# Editing an antibody Fv against a DNA primase/polymerase domain

The target is a DNA primase/polymerase bifunctional N-terminal domain-containing protein.

Target sequence: MSGTKTPAGWLASVAPDPEACRRQWERDPHGIALLPAGRAWDVLIVPSRLGYPTLDVLTRVLDRPGPVLADFGDARTGFFVPPGTAARWLGTGIRTAGYGTWIVVPHPGRVATGGIRWLVPPDGSGTLTDPALLELALHEAAAGPAPDGPAR

Starting Fv, numbered sequentially along each chain: VH: QVQLQQSGPRLVRPSQTLSLTCAISGDSVSHNLILWSWIRQSPSRGLEWLGRTHYNSPEYDDYAVSVKSRITVNPDTSRNQFTLQLNSVTPEDTALYYCAREAIVDRWGVTEFDYWGQGTLVTVSS VL: QSALTQPASVSGSPGQSITISCTGTSSEVGGIQDVSWYQQHPDKAPKVLLYEDSKRPSGVSSRFSGSKSGNTASLTISGLQAEDQADYHCSSDPGSENIVFGGGTKLTVL

Predicted starting complex, target first:
């Protein structure tokens, strides 16, 4: 088995039984599964009015940022970062998901119907956004013109 | 309608293992967006979360630090139940034990305990 | 053990509003997080009243409201009724390995 996985295979590998995770995505009517943070990745969660401009900053300086997830139901955006980042994060107004937290993750290759979707799907390589760069992008996004309201 | 029915012994001797079972009806232990928890209550400590499991992650790392070295929580899909095992009990483990369904209410990891078992009073004494 | 402090008891008369506080001790940056409130009548299991600081599950009366400021969460019960006499527990998930409960508050309706 080579090192590069499919996007879904990479996500499923955090579960002790990756095949059970794949079955969850297949059987769930919205194509979602519950996966543990803190093992292969942490998630930094911000309001989408900050998250979308932050992603714009990242895409200007990176060829491809790490995975980015958006929940349109509560207008939040999650940035996938190295494990341990949540425990070290000092920024205010940032919710973190690290070890002991379980989050809802849609299948990366399908259109999710439950209001949560990938803005940047994983590519199977395991690339994650550098926390220092994410912090800089968050500060730049917060200082610039904010988008009107929560809707985009 | 979800119901959690507990079973297990009410008296356990010190140094033995406390074993409790929570049978689920109206839901499945393998329900995708549910975590399954044990919580205990005593007059001196109040409510105390002990640990949780997910059917695809029977990890002891989802346990309260105070009991982490002695506790195991496991799902059993064939019987649609989950169990608590607490090793090397002492009289300080005397408490009313609850199982609970821990539902995801926020896709970013916020949960609530929306259904509870009836409670099992376990006494640890000689 | 408990990182959450609640008053041991509170009381009020029917029709009044009362507030129960829940304060974190060695809290994380940004205060206590994801506070839930549970009502427990004698000899019964707890029942969720509020989650995510202030959200009510279906079927919970709007007389129960929640707020959070800094390191303190508050449960307010308006229009106090006799059946509100119970124990009230707050909980918080500090995001690492433990869900923690406050010590509980006994509400007496006079």
């Amino acid at each position: 088995m080579s090192g590069t996985k499919t996007p879904a295979g990479w996500l499923a590998s955090v579960a002790p039984d990756p095949e059970a995770c794949r079955r969850q995505w297949e059987r769930d009517p919205h194509g979602i599964a519950l996966l543990p943070a803190g093992r292969a990745w942490d998630v930094l969660i911000v309001p989408s009015r900050l998250g979308y401009p932050t992603l714009d900053v990242l895409t200007r300086v990176l060829d491809r940022p790490g995975p980015v997830l958006a929940d349109f139901g509560d207008a939040r955006t999650g940035f996938f970062v190295p494990p341990g980042t949540a425990a070290r994060w000092l920024g205010t107004g940032i919710r973190t998901a690290g070890y002991g937290t379980w989050i809802v993750v849609p299948h990366p290759g399908r259109v999710a119907t439950g209001g949560i979707r990938w803005l940047v799907p994983p590519d199977g390589s395991g690339t994650l956004t550098d926390p220092a760069l994410l912090e800089l992008a968050l500060h730049e996004a917060a200082a610039g013109p904010a988008p009107d309201g929560p809707a985009r | 309608q979800v119901q959690l029915q507990q079973s297990g012994p009410r008296l356990v001797r010190p140094s033995q293992t406390l074993s409790l079972t929570c049978a689920i009806s109206g839901d499945s232990v393998s329900h995708n967006l549910i975590l399954w928890s044990w919580i205990r209550q005593s007059p001196s400590r109040g409510l105390e979360w002990l640990g949780r499991t997910h059917y695809n992650s029977p990890e002891y790392d989802d346990y309260a630090v105070s009991v982490k070295s002695r506790i195991t929580v496991n799902p059993d899909t064939s019987r649609n139940q989950f169990t608590l095992q607490l090793n090397s009990v002492t009289p300080e483990d005397t408490a009313l034990y609850y199982c609970a369904r821990e539902a995801i209410v926020d896709r970013w990891g916020v949960t609530e305990f929306d259904y509870w078992g009836q409670g099992t009073l376990v006494t640890v004494s000689s | 053990q408990s990182a959450l402090t609640q008053p041991a008891s509170v009381s009020g008369s029917p029709g009044q509003s009362i507030t129960i506080s829940c304060t974190g001790t060695s809290s994380e940056v940004g205060g206590i997080q994801d506070v839930s409130w549970y009502q427990q009548h004698p000899d019964k299991a707890p029942k969720v009243l509020l989650y995510e600081d202030s959200k009510r599950p279906s079927g919970v009366s709007s007389r129960f409201s929640g707020s959070k400021s800094g390191n303190t969460a508050s449960l307010t019960i308006s229009g106090l009724q006799a059946e509100d006499q119970a124990d009230y527990h707050c909980s918080s998930d500090p995001g690492s390995e433990n869900i923690v409960f406050g010590g509980g508050t006994k509400l007496t309706v006079l």

All structures and binding effects described here are computed predictions, and experiments might show something different.

## 1. Heavy-chain D106→W

Heavy-chain D106→W, in CDR-H3, is predicted to diminish binding relative to the starting design, which remains the incumbent. The aspartate forms a salt bridge with target R95, although it also lies near the like charge of target D74. Tryptophan gives up the bridge and only grazes D74, so its large ring appears to bring little in return.

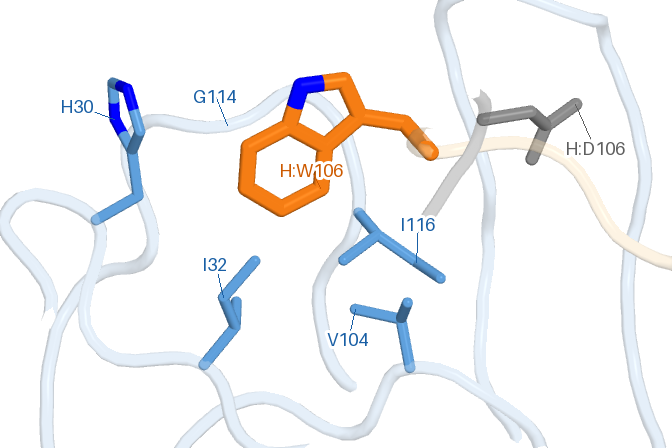
Heavy-chain D106→W, with the old binder laid onto the new pose, the old side chain in gray, the new one in orange and target H30, I32, V104, G114 and I116 in blue. These views use one predicted model apiece and draw its polar contacts as dashes; only those that persist from model to model count as bonds in the text.

## 2. Heavy-chain D106→R

Reversing the charge with heavy-chain D106→R is predicted to be deleterious. Arginine cannot pair with target R95 and merely brushes target D71 and V104. Contacts also shift elsewhere: heavy-chain L33 gains target A33, for example, while heavy-chain D62 loses its hydrogen bond to target W102. A long cation may be hard to accommodate near the target's own arginines.

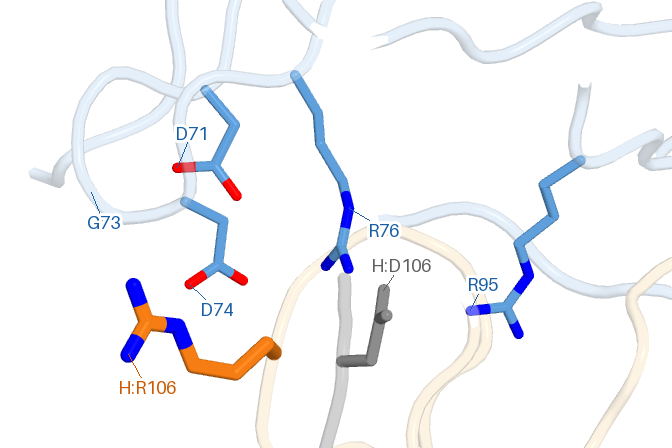
Heavy-chain D106→R with target D71, G73, D74, R76 and R95.

## 3. Heavy-chain R52→Q

In CDR-H2, heavy-chain R52→Q is predicted to weaken binding. The arginine donates a hydrogen bond to the backbone of target G100, a loop residue. Glutamine makes only marginal contact with target G100 and W102, probably because it is too short to reach the same acceptor.

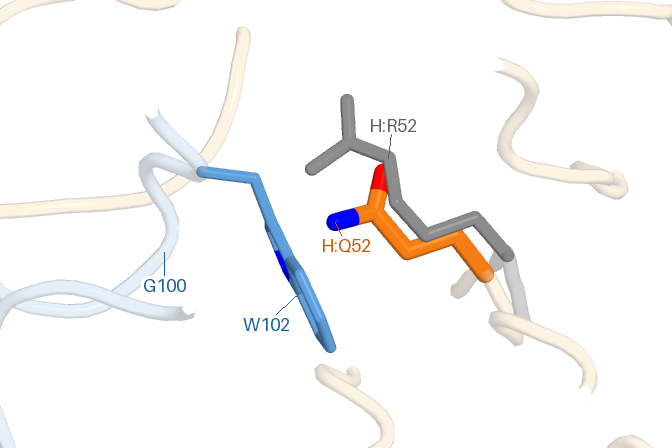
Heavy-chain R52→Q beside target G100 and W102.

## 4. Heavy-chain V110→W

The CDR-H3 mutant heavy-chain V110→W is predicted to bind less well than the incumbent. Valine scarcely reaches target R95, whereas tryptophan rests against it, but heavy-chain S57 loses its packing with target P16. The added bulk may gain a local contact at the expense of the overall fit.

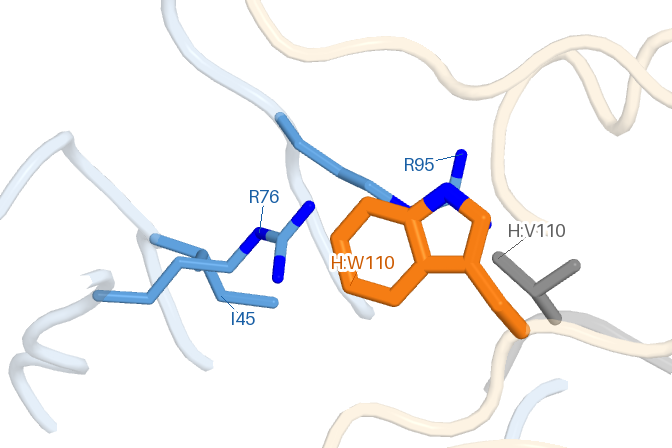
Heavy-chain V110→W with target I45, R76 and R95.

## 5. Heavy-chain R107→P

Heavy-chain R107→P, also in CDR-H3, is predicted to boost binding, and this mutant becomes the incumbent. The edit removes a salt bridge with target D71 and a hydrogen bond to the backbone of target G114. Proline nevertheless retains the main-chain hydrogen bond with target V104 and the packing against target V104 and I116. Its compact ring plausibly suits these nonpolar strand residues, and its restricted backbone may steady the loop enough to outweigh the lost polar contacts.

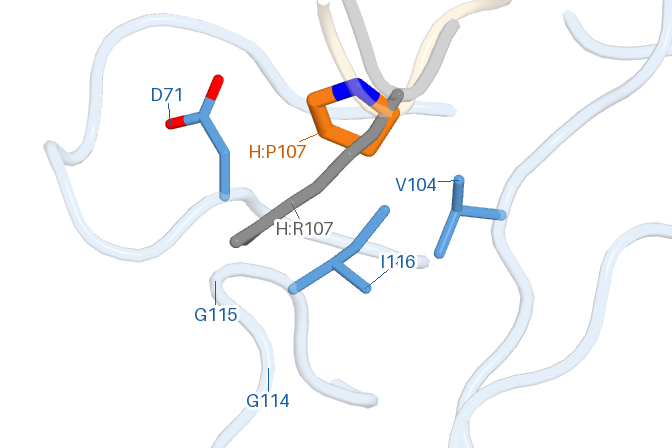
Heavy-chain R107→P among target D71, V104, G114, G115 and I116.

## 6. Heavy-chain W108→Q

At the next position, heavy-chain W108→Q is predicted to be strongly deleterious. In the incumbent, the tryptophan nestles among target I45, L69, A70, D71, R76, T77, G78 and I116 and hydrogen-bonds to D71. Of that packing, glutamine preserves only the contact with I45. It keeps a backbone hydrogen bond to target R95 and adds bonds to the main chain of target R76 and G78, but these apparently cannot replace a broad aromatic surface.

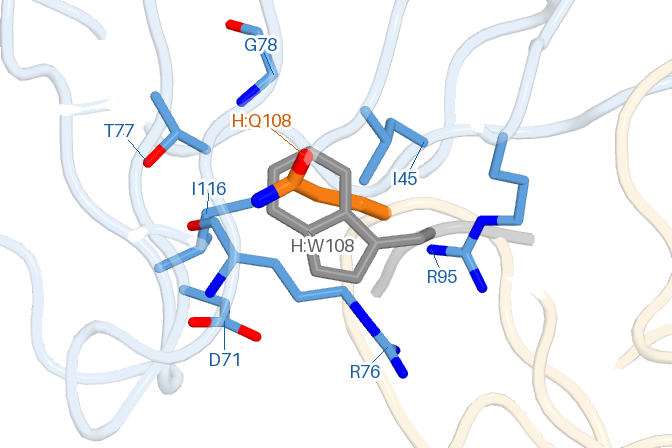
Heavy-chain W108→Q with target I45, D71, R76, T77, G78, R95 and I116.

## 7. Light-chain S96→A

Light-chain S96→A, in CDR-L3, is predicted to be neutral and is not retained. Serine lightly contacts target Y99, G100 and T101, and alanine just reaches T101. The hydroxyl seems to contribute little here.

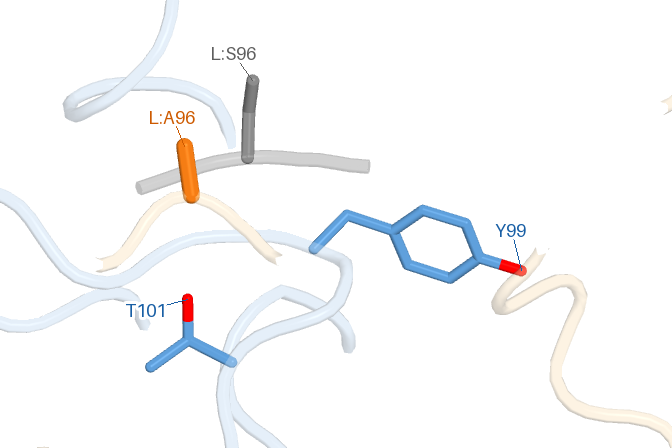
Light-chain S96→A near target Y99 and T101.

## 8. Heavy-chain H54→Y

The CDR-H2 edit heavy-chain H54→Y is predicted to be beneficial and joins heavy-chain P107 in the incumbent. Like histidine, tyrosine lies against target L34 and W102, and it also hydrogen-bonds to target Q24 in a helix. In addition, heavy-chain L33 gains packing with target L34, and heavy-chain Y60 with target A15. The benefit may come from the new bond, a closer fit of the surrounding loops, or both.

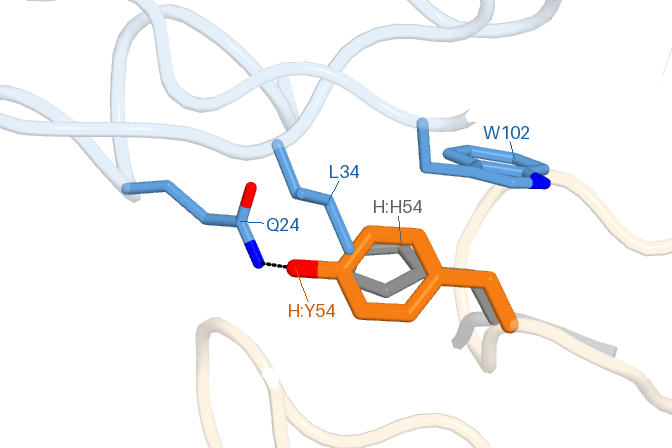
Heavy-chain H54→Y with target Q24, L34 and W102.

## 9. Heavy-chain L35→F

In CDR-H1, heavy-chain L35→F is predicted to boost binding and is carried forward with heavy-chain Y54 and P107. Leucine and phenylalanine both contact target L34 and W102, so no new partner accounts for the gain. The larger, flatter ring probably covers this hydrophobic patch more completely.

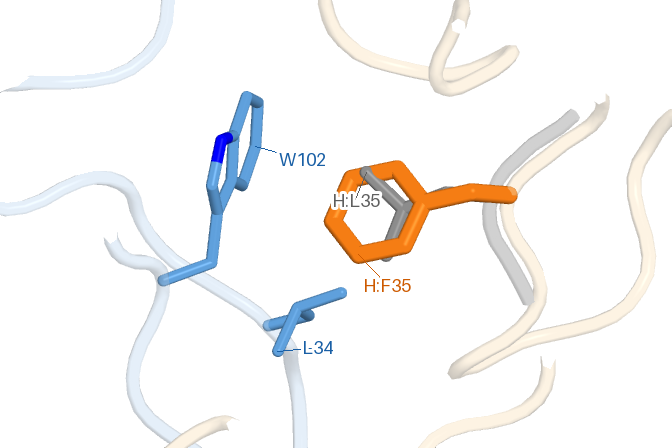
Heavy-chain L35→F beside target L34 and W102.

## 10. Heavy-chain R52→K

Heavy-chain R52→K, which conserves the positive charge, is predicted to diminish binding. Lysine loses the hydrogen bond to the target G100 backbone and only skims G100 and W102. Light-chain G95 gains a main-chain bond with target G98, but heavy-chain L33 loses its packing with target I32, and heavy-chain W108 its backbone bond to target R95. Together with the glutamine mutant, this suggests that the site needs the reach and geometry of arginine's guanidinium group.

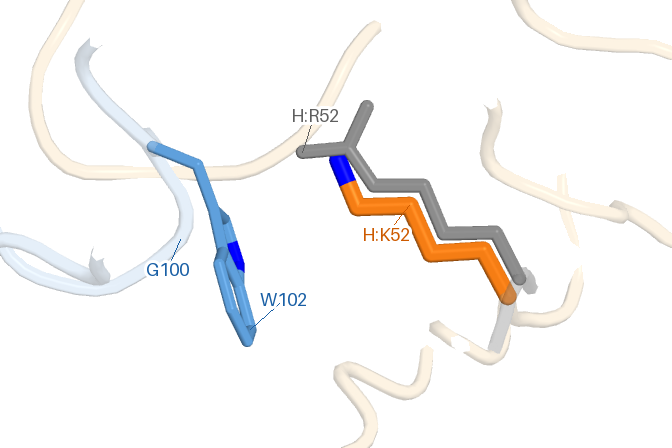
Heavy-chain R52→K with target G100 and W102.

## 11. Heavy-chain N56→A

For heavy-chain N56→A, in CDR-H2, the predicted effect is neutral, and the incumbent stands. Asparagine sits loosely by target P16, A20, C21 and Q24. In the mutant, both the alanine and heavy-chain Y54 settle against target Q24, a gain that seems too small to matter.

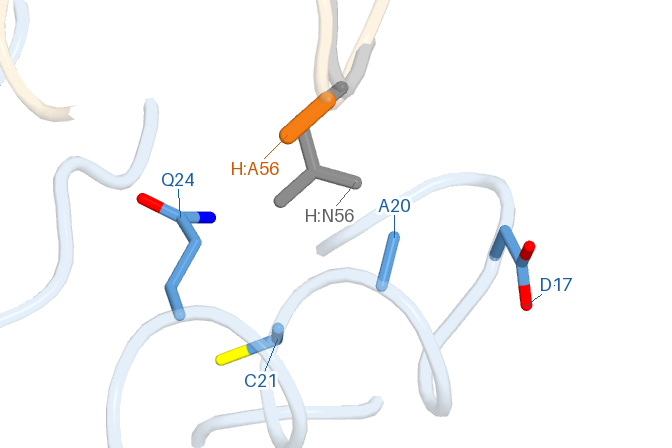
Heavy-chain N56→A near target D17, A20, C21 and Q24.

## 12. Heavy-chain W108→K

Heavy-chain W108→K is predicted to diminish binding sharply. The mutant complex cannot be modelled reliably, so its contacts are unknown. A flexible, charged chain is presumably a poor substitute for an indole that fills the space lined by target I45, L69 and I116.

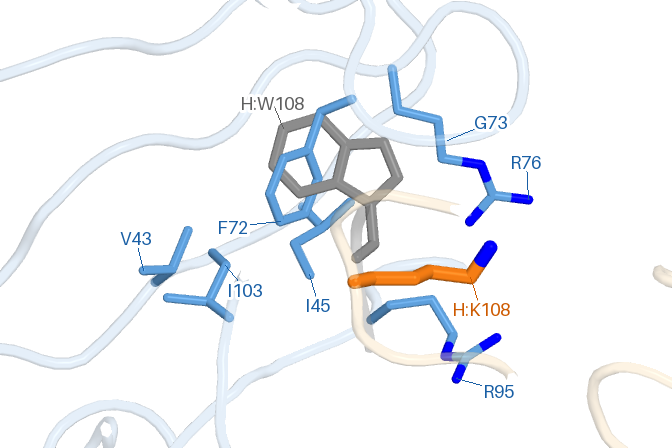
Heavy-chain W108→K with target V43, I45, F72, G73, R76, R95 and I103.

## 13. Heavy-chain F35→H

With heavy-chain F35→H, a large loss of binding is predicted. Histidine stays against target W102 but no longer engages target L34. Heavy-chain Y54 also loses target L34 while gaining target P16, and heavy-chain N32 loses its hydrogen bonds to target D28 and the I32 backbone. The smaller, more polar ring appears to unsettle its neighbors as well as its own packing.

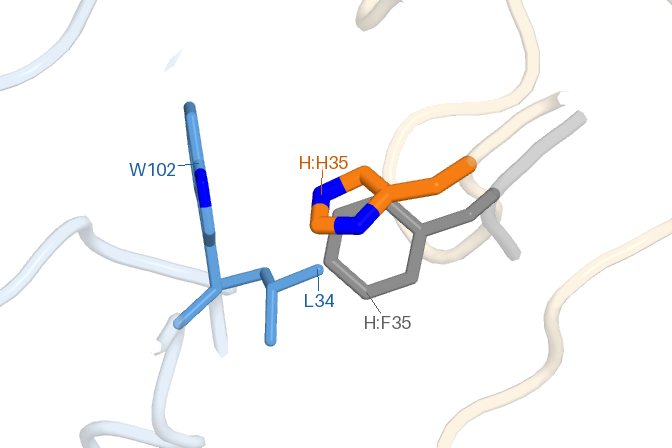
Heavy-chain F35→H beside target L34 and W102.

## 14. Light-chain G95→D

The CDR-L3 edit light-chain G95→D is predicted to leave binding about the same and is not adopted. Glycine has only a glancing contact with target T101, and aspartate adds an equally faint one with target T96. The position seems peripheral enough to tolerate a charge.

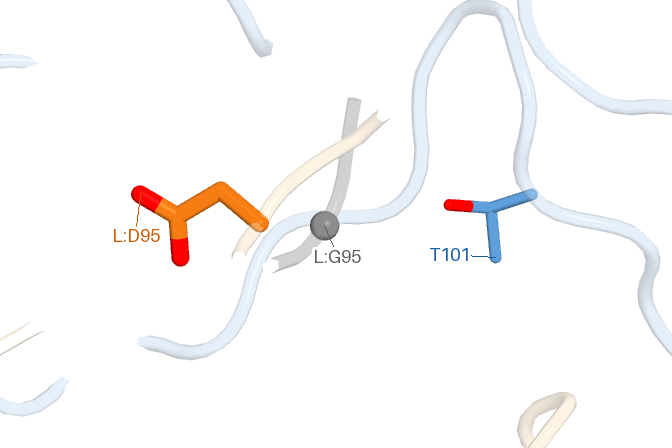
Light-chain G95→D near target T101.

## 15. Heavy-chain D106→Q

Heavy-chain D106→Q is predicted to be neutral, so the aspartate stays. In this incumbent its salt bridge is with target R76. Glutamine only brushes target R76 and R95, while light-chain I32 gains packing against target R95. The bridge thus seems dispensable here, and the earlier tryptophan and arginine mutants may have suffered more from their bulk or positive charge, although they were made in a different background.

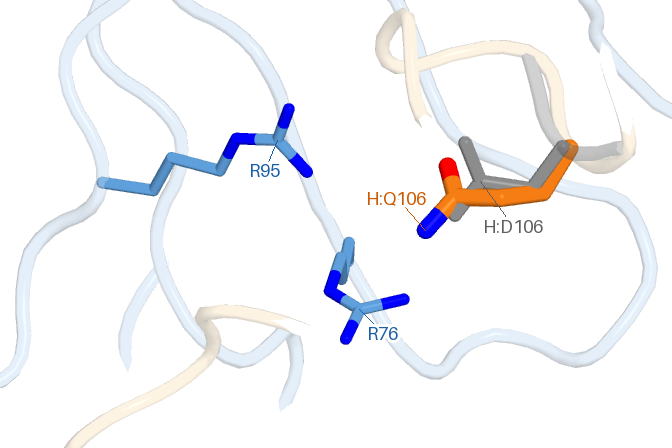
Heavy-chain D106→Q with target R76 and R95.

## 16. Light-chain G95→Q

Light-chain G95→Q has no appreciable predicted effect, and the incumbent is unchanged. Glutamine extends the light contact with target T101 to target R95 and T96 without engaging any of them firmly. As with aspartate, the side chain appears to fit without being useful.

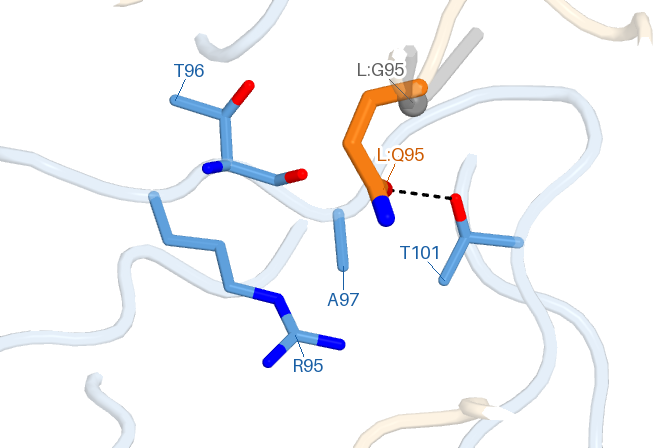
Light-chain G95→Q near target R95, T96, A97 and T101.

## 17. Heavy-chain F35→Y

Adding a hydroxyl through heavy-chain F35→Y is predicted to be severely deleterious. The ring still meets target L34 and W102, but heavy-chain R52 loses its bond to the target G100 backbone, and heavy-chain Y60 its packing with target A15. The hydroxyl may crowd a tight site or be buried without a partner. Taken with histidine, the result suggests that this patch tolerates polar groups poorly.

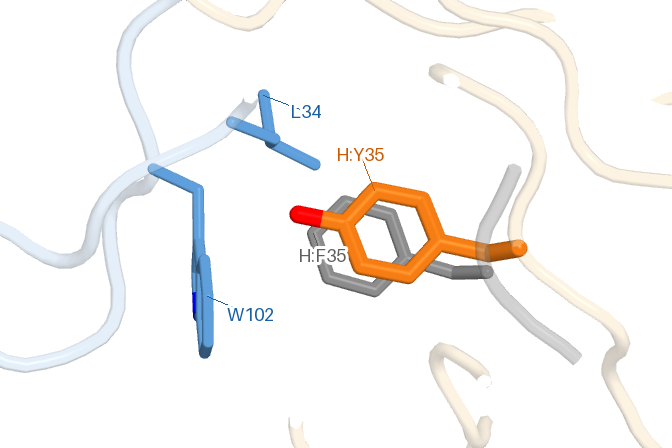
Heavy-chain F35→Y beside target L34 and W102.

## The final design and what the predictions favor

The best design carries heavy-chain L35→F + H54→Y + R107→P. It is predicted to bind far better than the starting Fv, and its interface is modelled with confidence.

Final sequence: VH: QVQLQQSGPRLVRPSQTLSLTCAISGDSVSHNLIFWSWIRQSPSRGLEWLGRTYYNSPEYDDYAVSVKSRITVNPDTSRNQFTLQLNSVTPEDTALYYCAREAIVDPWGVTEFDYWGQGTLVTVSS VL: QSALTQPASVSGSPGQSITISCTGTSSEVGGIQDVSWYQQHPDKAPKVLLYEDSKRPSGVSSRFSGSKSGNTASLTISGLQAEDQADYHCSSDPGSENIVFGGGTKLTVL

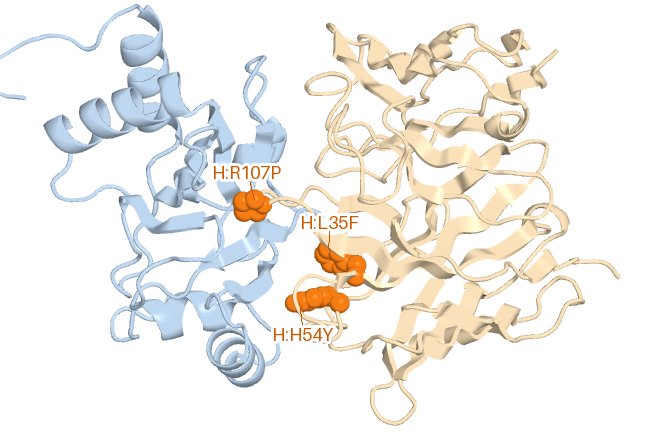
The whole final complex, with the target in pale blue, the binder in pale orange and the side chains that differ from the start as orange spheres.

The predictions favor an interface carried mainly by the heavy chain. In CDR-H3, they call for tryptophan at heavy-chain 108, spread across the target strands bearing I45, L69, D71 and R76; glutamine and lysine are very costly there. At heavy-chain 107, compact proline against target V104 and I116 is preferred to arginine, despite the arginine's salt bridge.

The patch formed by target L34 and W102 favors aromatic partners: tyrosine at heavy-chain 54 and nonpolar phenylalanine at heavy-chain 35, where histidine and tyrosine should be avoided. Heavy-chain 52 is best left as arginine, which reaches the target G100 backbone as neither lysine nor glutamine does.

Heavy-chain 106 accepts aspartate or glutamine, but tryptophan and arginine are disfavored there, as is tryptophan at heavy-chain 110. The loosely engaged heavy-chain 56 and light-chain 95 and 96 tolerate the edits tried, with no predicted gain in binding.